The starting design is a 77-residue minibinder that lays the face of a β-sheet against its target, an AB hydrolase-1 domain-containing protein.

Target sequence: MDDVRTTPAGPAATAGGRVTSADGTPIAYRRCGGGPPLVLVGGALSPGGWERRLAELPAGRFTTYTYDRRGRGGSGCGAAGHAPEREVEDLAAVVAVAGAGAGVHGTSTGGALALEAAAAGVPVGRLSVYEPPYGADDDAHDGVPAWRLAGIHARVLVVDGGASPRRLRDTARAVAGALPYGRHTTLTGQTHTAAPHVLAPVLAGFFAP

Starting design: MAYAYRNKDDGSAVVVWLDDEGVYILISTPDDIQSMSLEDLEKDPDLKFTGDITDPDVEVIEVNGEPYEKVPAELYL

In silico complex, binder last:
Amino acid sequence: MDDVRTTPAGPAATAGGRVTSADGTPIAYRRCGGGPPLVLVGGALSPGGWERRLAELPAGRFTTYTYDRRGRGGSGCGAAGHAPEREVEDLAAVVAVAGAGAGVHGTSTGGALALEAAAAGVPVGRLSVYEPPYGADDDAHDGVPAWRLAGIHARVLVVDGGASPRRLRDTARAVAGALPYGRHTTLTGQTHTAAPHVLAPVLAGFFAP
Amino acid sequence: MAYAYRNKDDGSAVVVWLDDEGVYILISTPDDIQSMSLEDLEKDPDLKFTGDITDPDVEVIEVNGEPYEKVPAELYL
Repeated sequence: MDDVRTTPAGPAATAGGRVTSADGTPIAYRRCGGGPPLVLVGGALSPGGWERRLAELPAGRFTTYTYDRRGRGGSGCGAAGHAPEREVEDLAAVVAVAGAGAGVHGTSTGGALALEAAAAGVPVGRLSVYEPPYGADDDAHDGVPAWRLAGIHARVLVVDGGASPRRLRDTARAVAGALPYGRHTTLTGQTHTAAPHVLAPVLAGFFAP
Repeated sequence: MAYAYRNKDDGSAVVVWLDDEGVYILISTPDDIQSMSLEDLEKDPDLKFTGDITDPDVEVIEVNGEPYEKVPAELYL
């Protein structure tokens, strides 16, 4: 047995599960790896499996969780009238599975969702968000109002890609500036669709105990 | 400014950011997502756009022969 305590066992086989959201909607999630929990939340435009590619890279150091947002993949749709509060409840249910204080990383609209969940009191640990969009529809009701960010007490890393549109880069800086414990970083050469192998080490460093 | 188009048949989407640095495009399909400058888009032999994606008043564009209809951008940003 060569299991070294400082080197967790390699990624366990990906384990699937379901958790019931507050409104009864089943949410399909996947767990991979071992170590402190890290939940990854995908964007509205992320293709199936995209977040899993990112989740697998730090799985040697973290227990990573991905889930299908409601209405996608193996998750249910819920009642008519999809509302942002329902997606916050979904993330809260996944955080409960991962353990209160789990780290959370959100990509694009998944980042905005993660910030809203923190503002609503979901017991997350550190947060990382990649280019969360705000003001895209200018008055979108899906977005977290900037004033809500001031109430988030978690440490938050806000990331943009240096090759992303200026609007997204400027928004990332503004989001970080509105957060009491926000930090901002730019990944040189990355776009709105950051390469998992570039992003994963940044997340591993930020979420390390 | 940002604006978006969607293929109603498969849910693919195009998002365009237009500002003083230029035009930036994100393309999502069921299998992949990528983003690039307009210059790189015009050089890509696998992507054929019809319609002026730099004009936010254009209501319908085509990507590889498939129609994409303008949608509220907040759905995809």

Nothing here is measured: all structures and effects on binding are computed predictions.

On binder strands 2 and 3, W17 rests against target P165, L168 and H192, Y24 against target S164, P165 and T191, and L26 against target H192. Binder A13, S28, I33 and Y76 gather around target L45, while binder S35 hydrogen-bonds to target T191 and T193. From a binder loop, D20 and E21 form salt bridges with target R166 and R169, respectively.

Each step makes substitutions in the best binder so far, called the parent sequence.

## Step 1: D32G/Y76H

Binder D32, on strand 4, grazes target P47 and W50, and Y76, in the C-terminal loop, lies against target L45. The D32G/Y76H variant is predicted to be far less able to bind. No reliable pose emerges. Glycine may loosen the strand, or histidine may cover L45 poorly. The starting design remains the parent sequence.

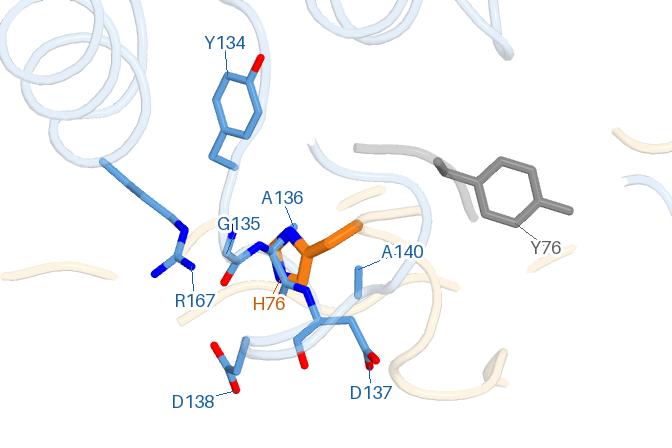
Y76H is overlaid on the earlier pose near target Y134 to D138, with the old side chain gray, the new one orange and target residues blue. Dashes in these pictures mark polar contacts in a single prediction; only those that persist from model to model count as bonds in the text.

## Step 2: Y24H/L75D

Binder Y24 contacts target S164, P165 and T191, while loop residue L75 brushes target A44. In the model, Y24H/L75D outperforms the parent sequence and is carried forward. H24 keeps the P165 contact, D75 still brushes A44, and binder S35 gains a hydrogen bond to the backbone of target H192. The smaller ring may let the sheet settle, or aspartate may suit an exposed loop better than leucine.

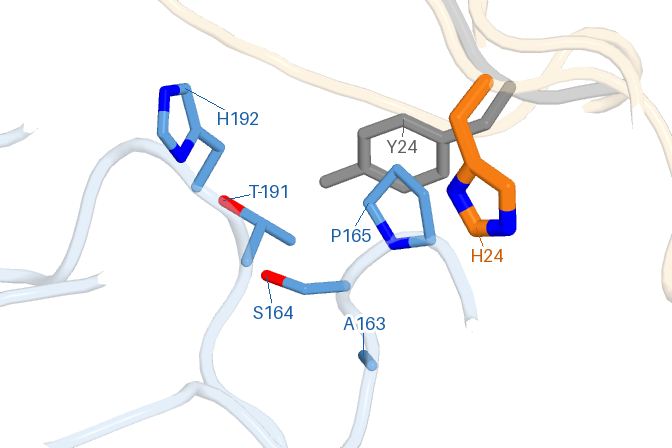
Y24H is shown beside target A163, S164, P165, T191 and H192.

## Step 3: A2V/D19E/Q34K

Binder A2, on strand 1, has no lasting target contact. D19, on strand 2, hydrogen-bonds to the backbone of target R166, and Q34, on strand 4, skims target T193. Together, A2V/D19E/Q34K is expected to favor binding, and all three join the parent sequence.

E19 now lies against target P165 and R166 and hydrogen-bonds to the backbones of R166 and R167. V2 and K34 make only glancing contacts. Binder S35 gains a backbone hydrogen bond to target T191, while binder D20 loses its salt bridge. Glutamate's longer reach plausibly helps, although its effect is not isolated.

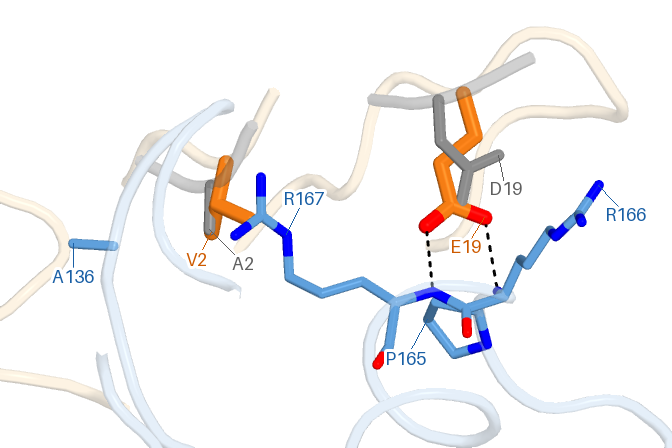
D19E and A2V are shown with target A136, P165, R166 and R167.

## Step 4: D32G/Y76F

Binder D32 now rests on target W50, and Y76 on target L45. D32G/Y76F is predicted to leave the binder much less able to bind, and is dropped. The model finds no dependable pose. The glycine shared with step 1 is a suspect, but both variants also remove the tyrosine hydroxyl.

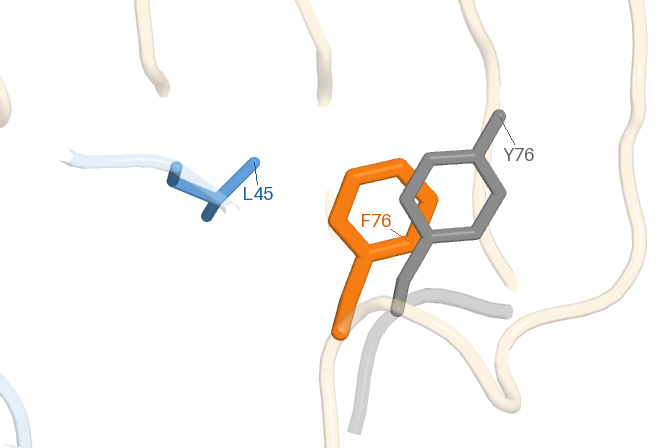
Y76F is shown next to target L45.

## Step 5: V2L/L26Y

Binder V2 lightly touches target A136 and R167, and L26 sits against target H192. V2L/L26Y falls far below the parent sequence in predicted binding and is discarded. Its placement is uncertain. Tyrosine may be too bulky for the space beside H192, though the larger residue at position 2 could contribute.

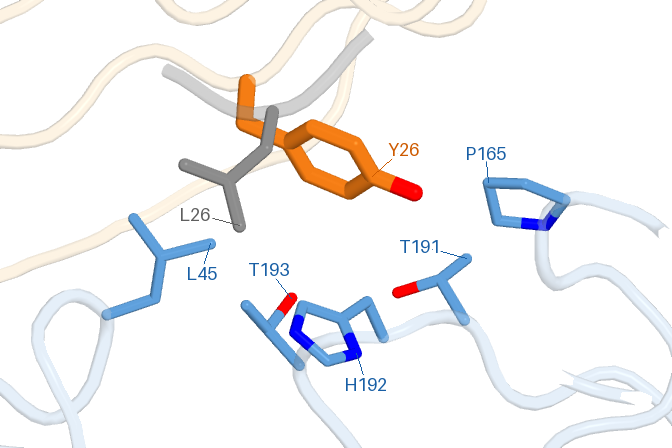
L26Y is shown among target L45, P165, T191, H192 and T193.

## Step 6: W17E/P30E

Binder W17 spans target P165, L168 and H192, while loop residue P30 grazes target P47. W17E/P30E strongly disfavors modelled binding and is not kept. No convincing complex forms. A small, charged glutamate probably cannot replace the broad indole surface, and losing proline may also relax the loop.

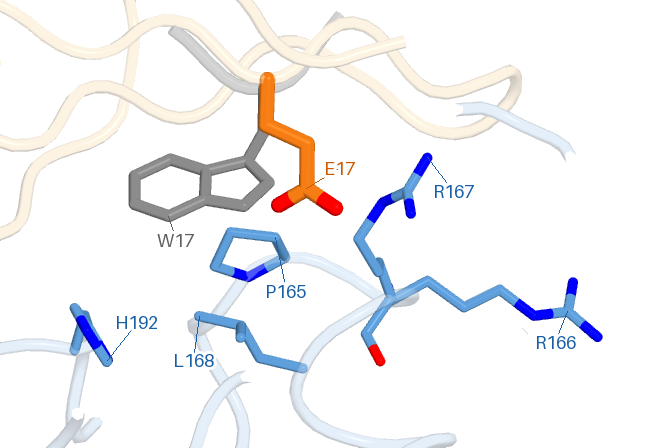
W17E is overlaid on the earlier pose near target P165 to L168 and H192.

## Step 7: A13L/L26E/L77F

Binder A13, on strand 2, brushes target L45, L26 meets target H192, and terminal L77 contacts target P133. The A13L/L26E/L77F variant is expected to bind far less well, so the parent sequence stands. With no trustworthy pose, both a partly buried charge at position 26 and crowding by the two enlarged side chains remain possible causes.

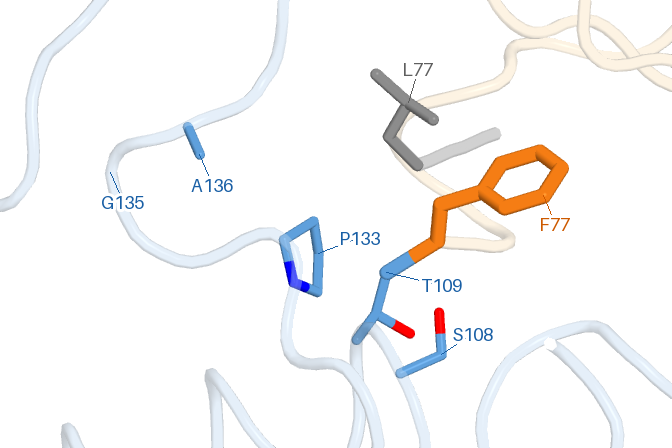
L77F is shown with target S108, T109, P133, G135 and A136.

## Step 8: I25V/F49V

Neither binder I25, on strand 3, nor F49, in a loop, keeps steady contact with the target. I25V/F49V outperforms the parent sequence in the prediction and replaces it. Neither valine makes a lasting target contact, and binder H24 loses a hydrogen bond to the backbone of target A163. The contacts do not explain the gain, which may arise from packing within the binder.

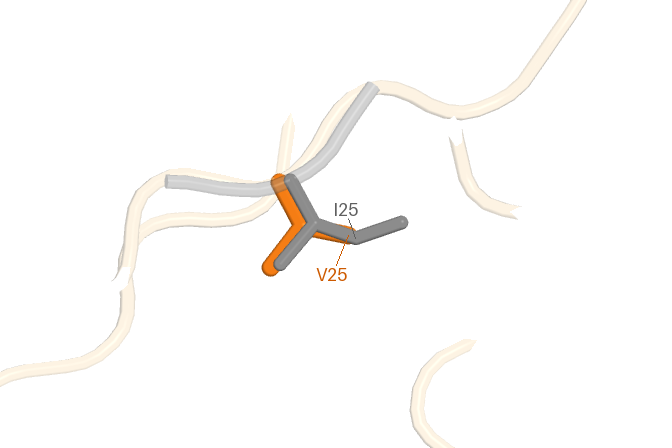
I25V is shown with no target residue close enough to draw.

## Step 9: E21M/L26V

Binder E21 lies along target R166 and forms salt bridges with it and R169, while L26 contacts target H192. E21M/L26V is computed to disfavor binding heavily and is set aside. No pose is well defined. Methionine cannot pair with the arginines, and valine may be too short to reach H192; either could account for the loss.

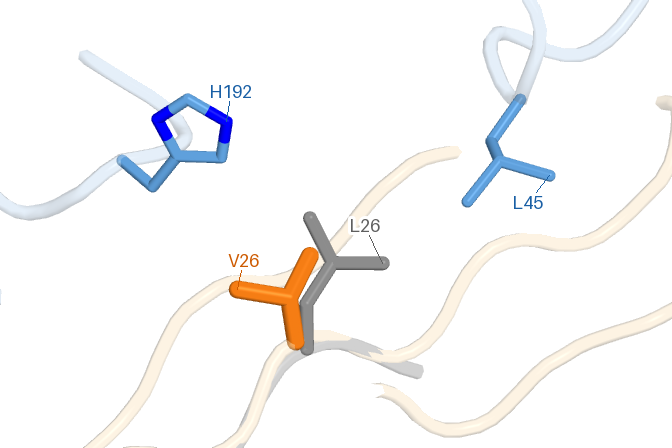
L26V is overlaid on the earlier pose beside target L45 and H192.

## Step 10: E19R/D31A/D32E

Binder E19 hydrogen-bonds to the target backbone at R166 and R167, loop residue D31 skims target P47, and D32 rests on target W50. E19R/D31A/D32E is predicted to leave the binder far less able to bind, and is dropped. The model cannot place it reliably. Arginine at position 19 would probably lose those hydrogen bonds and repel the target arginines, though the other substitutions may matter too.

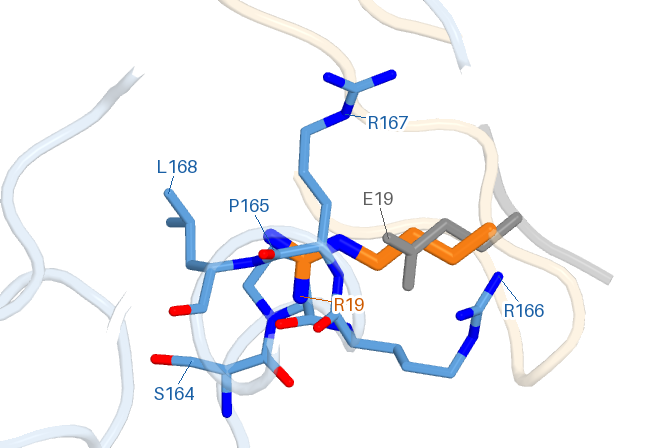
E19R is overlaid on the earlier pose along target S164 to L168.

## Step 11: W17N/L77E

Binder W17 now covers target P165, R167, L168 and H192, and L77 leans on target L45. In the model, W17N/L77E greatly underperforms the parent sequence, which is retained. The binder sits differently, with N17 grazing target R61 and E77 making backbone hydrogen bonds with target R155 and R183. Removing two hydrophobic contacts probably leaves too little to hold the original pose.

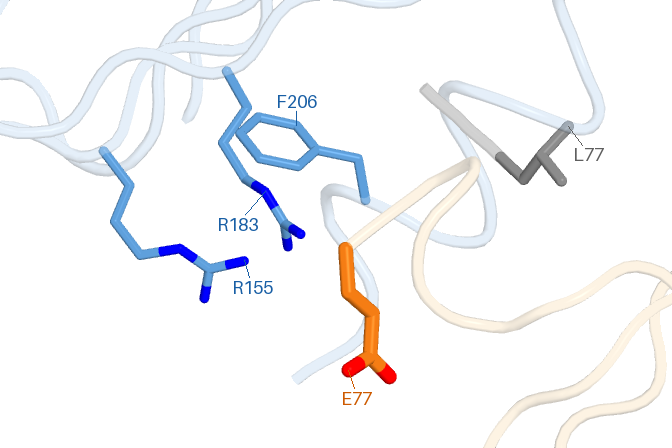
L77E is shown near target R155, R183 and F206, with the old binder overlaid on the new pose.

## Step 12: E21R/S28A/D32F

Binder E21 pairs with target R166 and R169. S28, on strand 3, touches target L45 and hydrogen-bonds to its backbone, and D32 contacts target W50. E21R/S28A/D32F is expected to disfavor binding and is not kept.

R21 puts a positive charge near target R166, A28 keeps the packing without the hydrogen bond, and F32 merely brushes target P47. Binder W17 and H24 also lose contact with target H192 and S164, respectively. Repulsion and lost polar bonds probably both contribute.

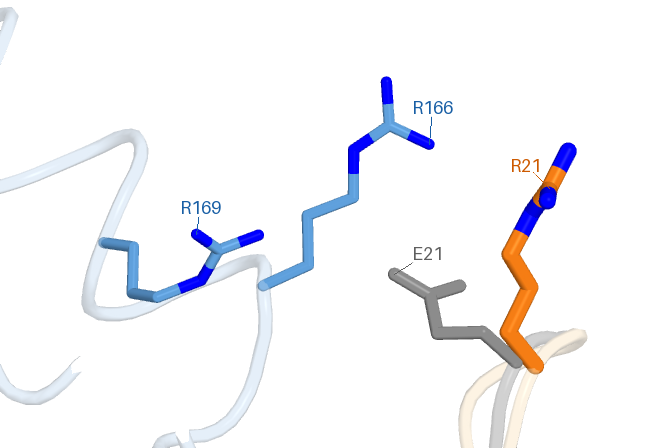
E21R is shown with target R166 and R169.

## Step 13: L26D/D75Q

Binder L26 sits against target H192, and D75 now hydrogen-bonds to the backbone of target G135. The L26D/D75Q variant is predicted to be much less able to bind and is discarded. It has no reliable pose. Short, charged aspartate is probably a poor stand-in for leucine, and glutamine may not preserve the bond to G135.

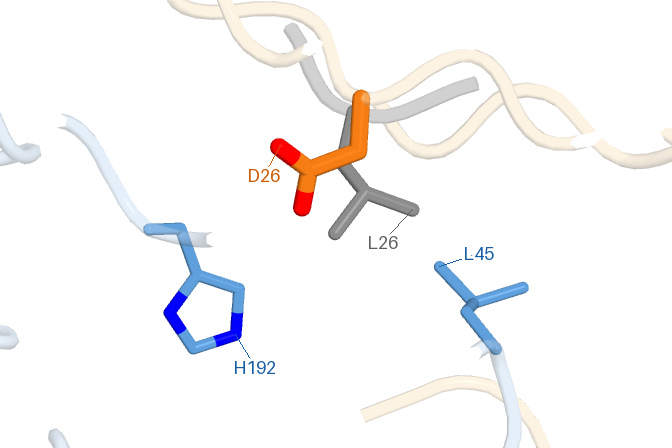
L26D is shown beside target L45 and H192.

## Step 14: D31E/Y76F

Binder D31 grazes target P47, and Y76 now only skims target T109 and P133. D31E/Y76F trails the parent sequence by a wide margin in computed binding and is dropped. E31 still grazes P47, F76 lies against target L45, and binder W17 loses contact with target R167. These modest changes do not readily explain so large a loss.

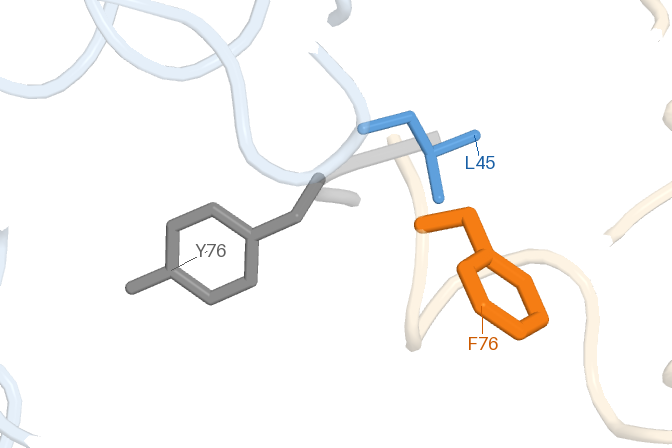
Y76F is shown beside target L45, with the old binder overlaid on the new pose.

## Step 15: V2W/V15A/D75E

Binder V2 rests on target A136, V15 on strand 2 brushes target L45, and D75 bonds to the backbone of target G135. V2W/V15A/D75E strongly disfavors predicted binding, so the parent sequence stands.

W2 finds no steady contact, A15 still brushes L45, and E75 exchanges the hydrogen bond for contact with target H82. Binder H24 also loses its packing against target S164. The larger residues at positions 2 and 75 may fit poorly along this target loop.

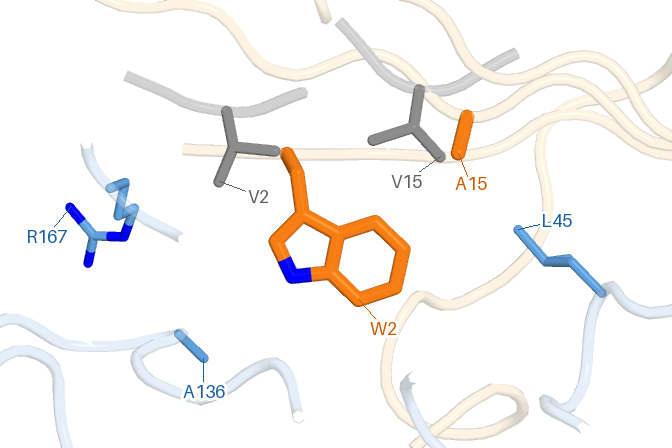
V2W and V15A are shown with target L45, A136 and R167.

## Step 16: E21F/I33R

Binder E21 pairs with target R166 and R169, while I33, on strand 4, nestles among target L45, P47, W50 and T193. E21F/I33R is expected to leave the binder far less able to bind, and is not kept. No credible pose results. Likely causes are the lost salt bridges and a long, charged side chain in a mostly nonpolar patch.

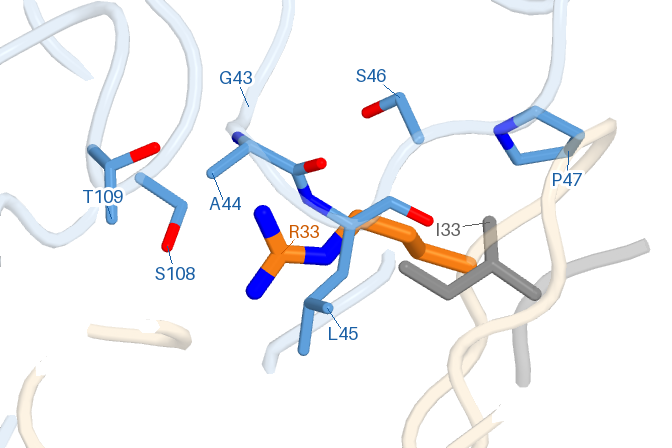
I33R is overlaid on the earlier pose near target G43 to P47, S108 and T109.

## The resulting design

The best design carries A2V/D19E/Y24H/I25V/Q34K/F49V/L75D, from steps 2, 3 and 8. It is predicted to bind far better than the starting design, and its interface is modelled with confidence.

Final sequence: MVYAYRNKDDGSAVVVWLEDEGVHVLISTPDDIKSMSLEDLEKDPDLKVTGDITDPDVEVIEVNGEPYEKVPAEDYL

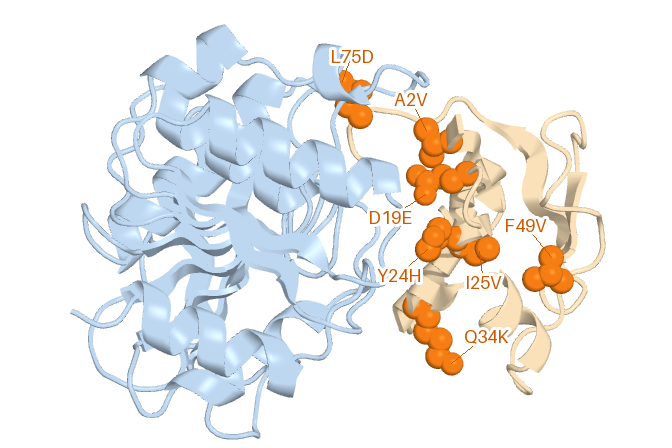
The whole final complex shows the target in pale blue, the binder in pale orange and the substituted side chains as orange spheres.

The predictions favor a hydrophobic center on the binder's sheet: tryptophan at 17 over target P165, R167, L168 and H192, leucine at 26 against target H192, and isoleucine at 33 beside target L45, P47 and W50. Variants with polar residues at 17, arginine at 33, or larger, smaller or acidic residues at 26 all fare far worse.

Around that center, they favor glutamates at binder 19 and 21, the first reaching the target backbone at R166 and R167, the second pairing with target R166 and R169. Binder S28, S35 and D75 supply hydrogen bonds, while V2 and H24 provide compact packing.

The predictions argue against arginine at binder 19 or 21, bulky residues at 2, and replacing D32 or Y76. Because every substitution comes with at least one other, each of these preferences is an inference from combinations.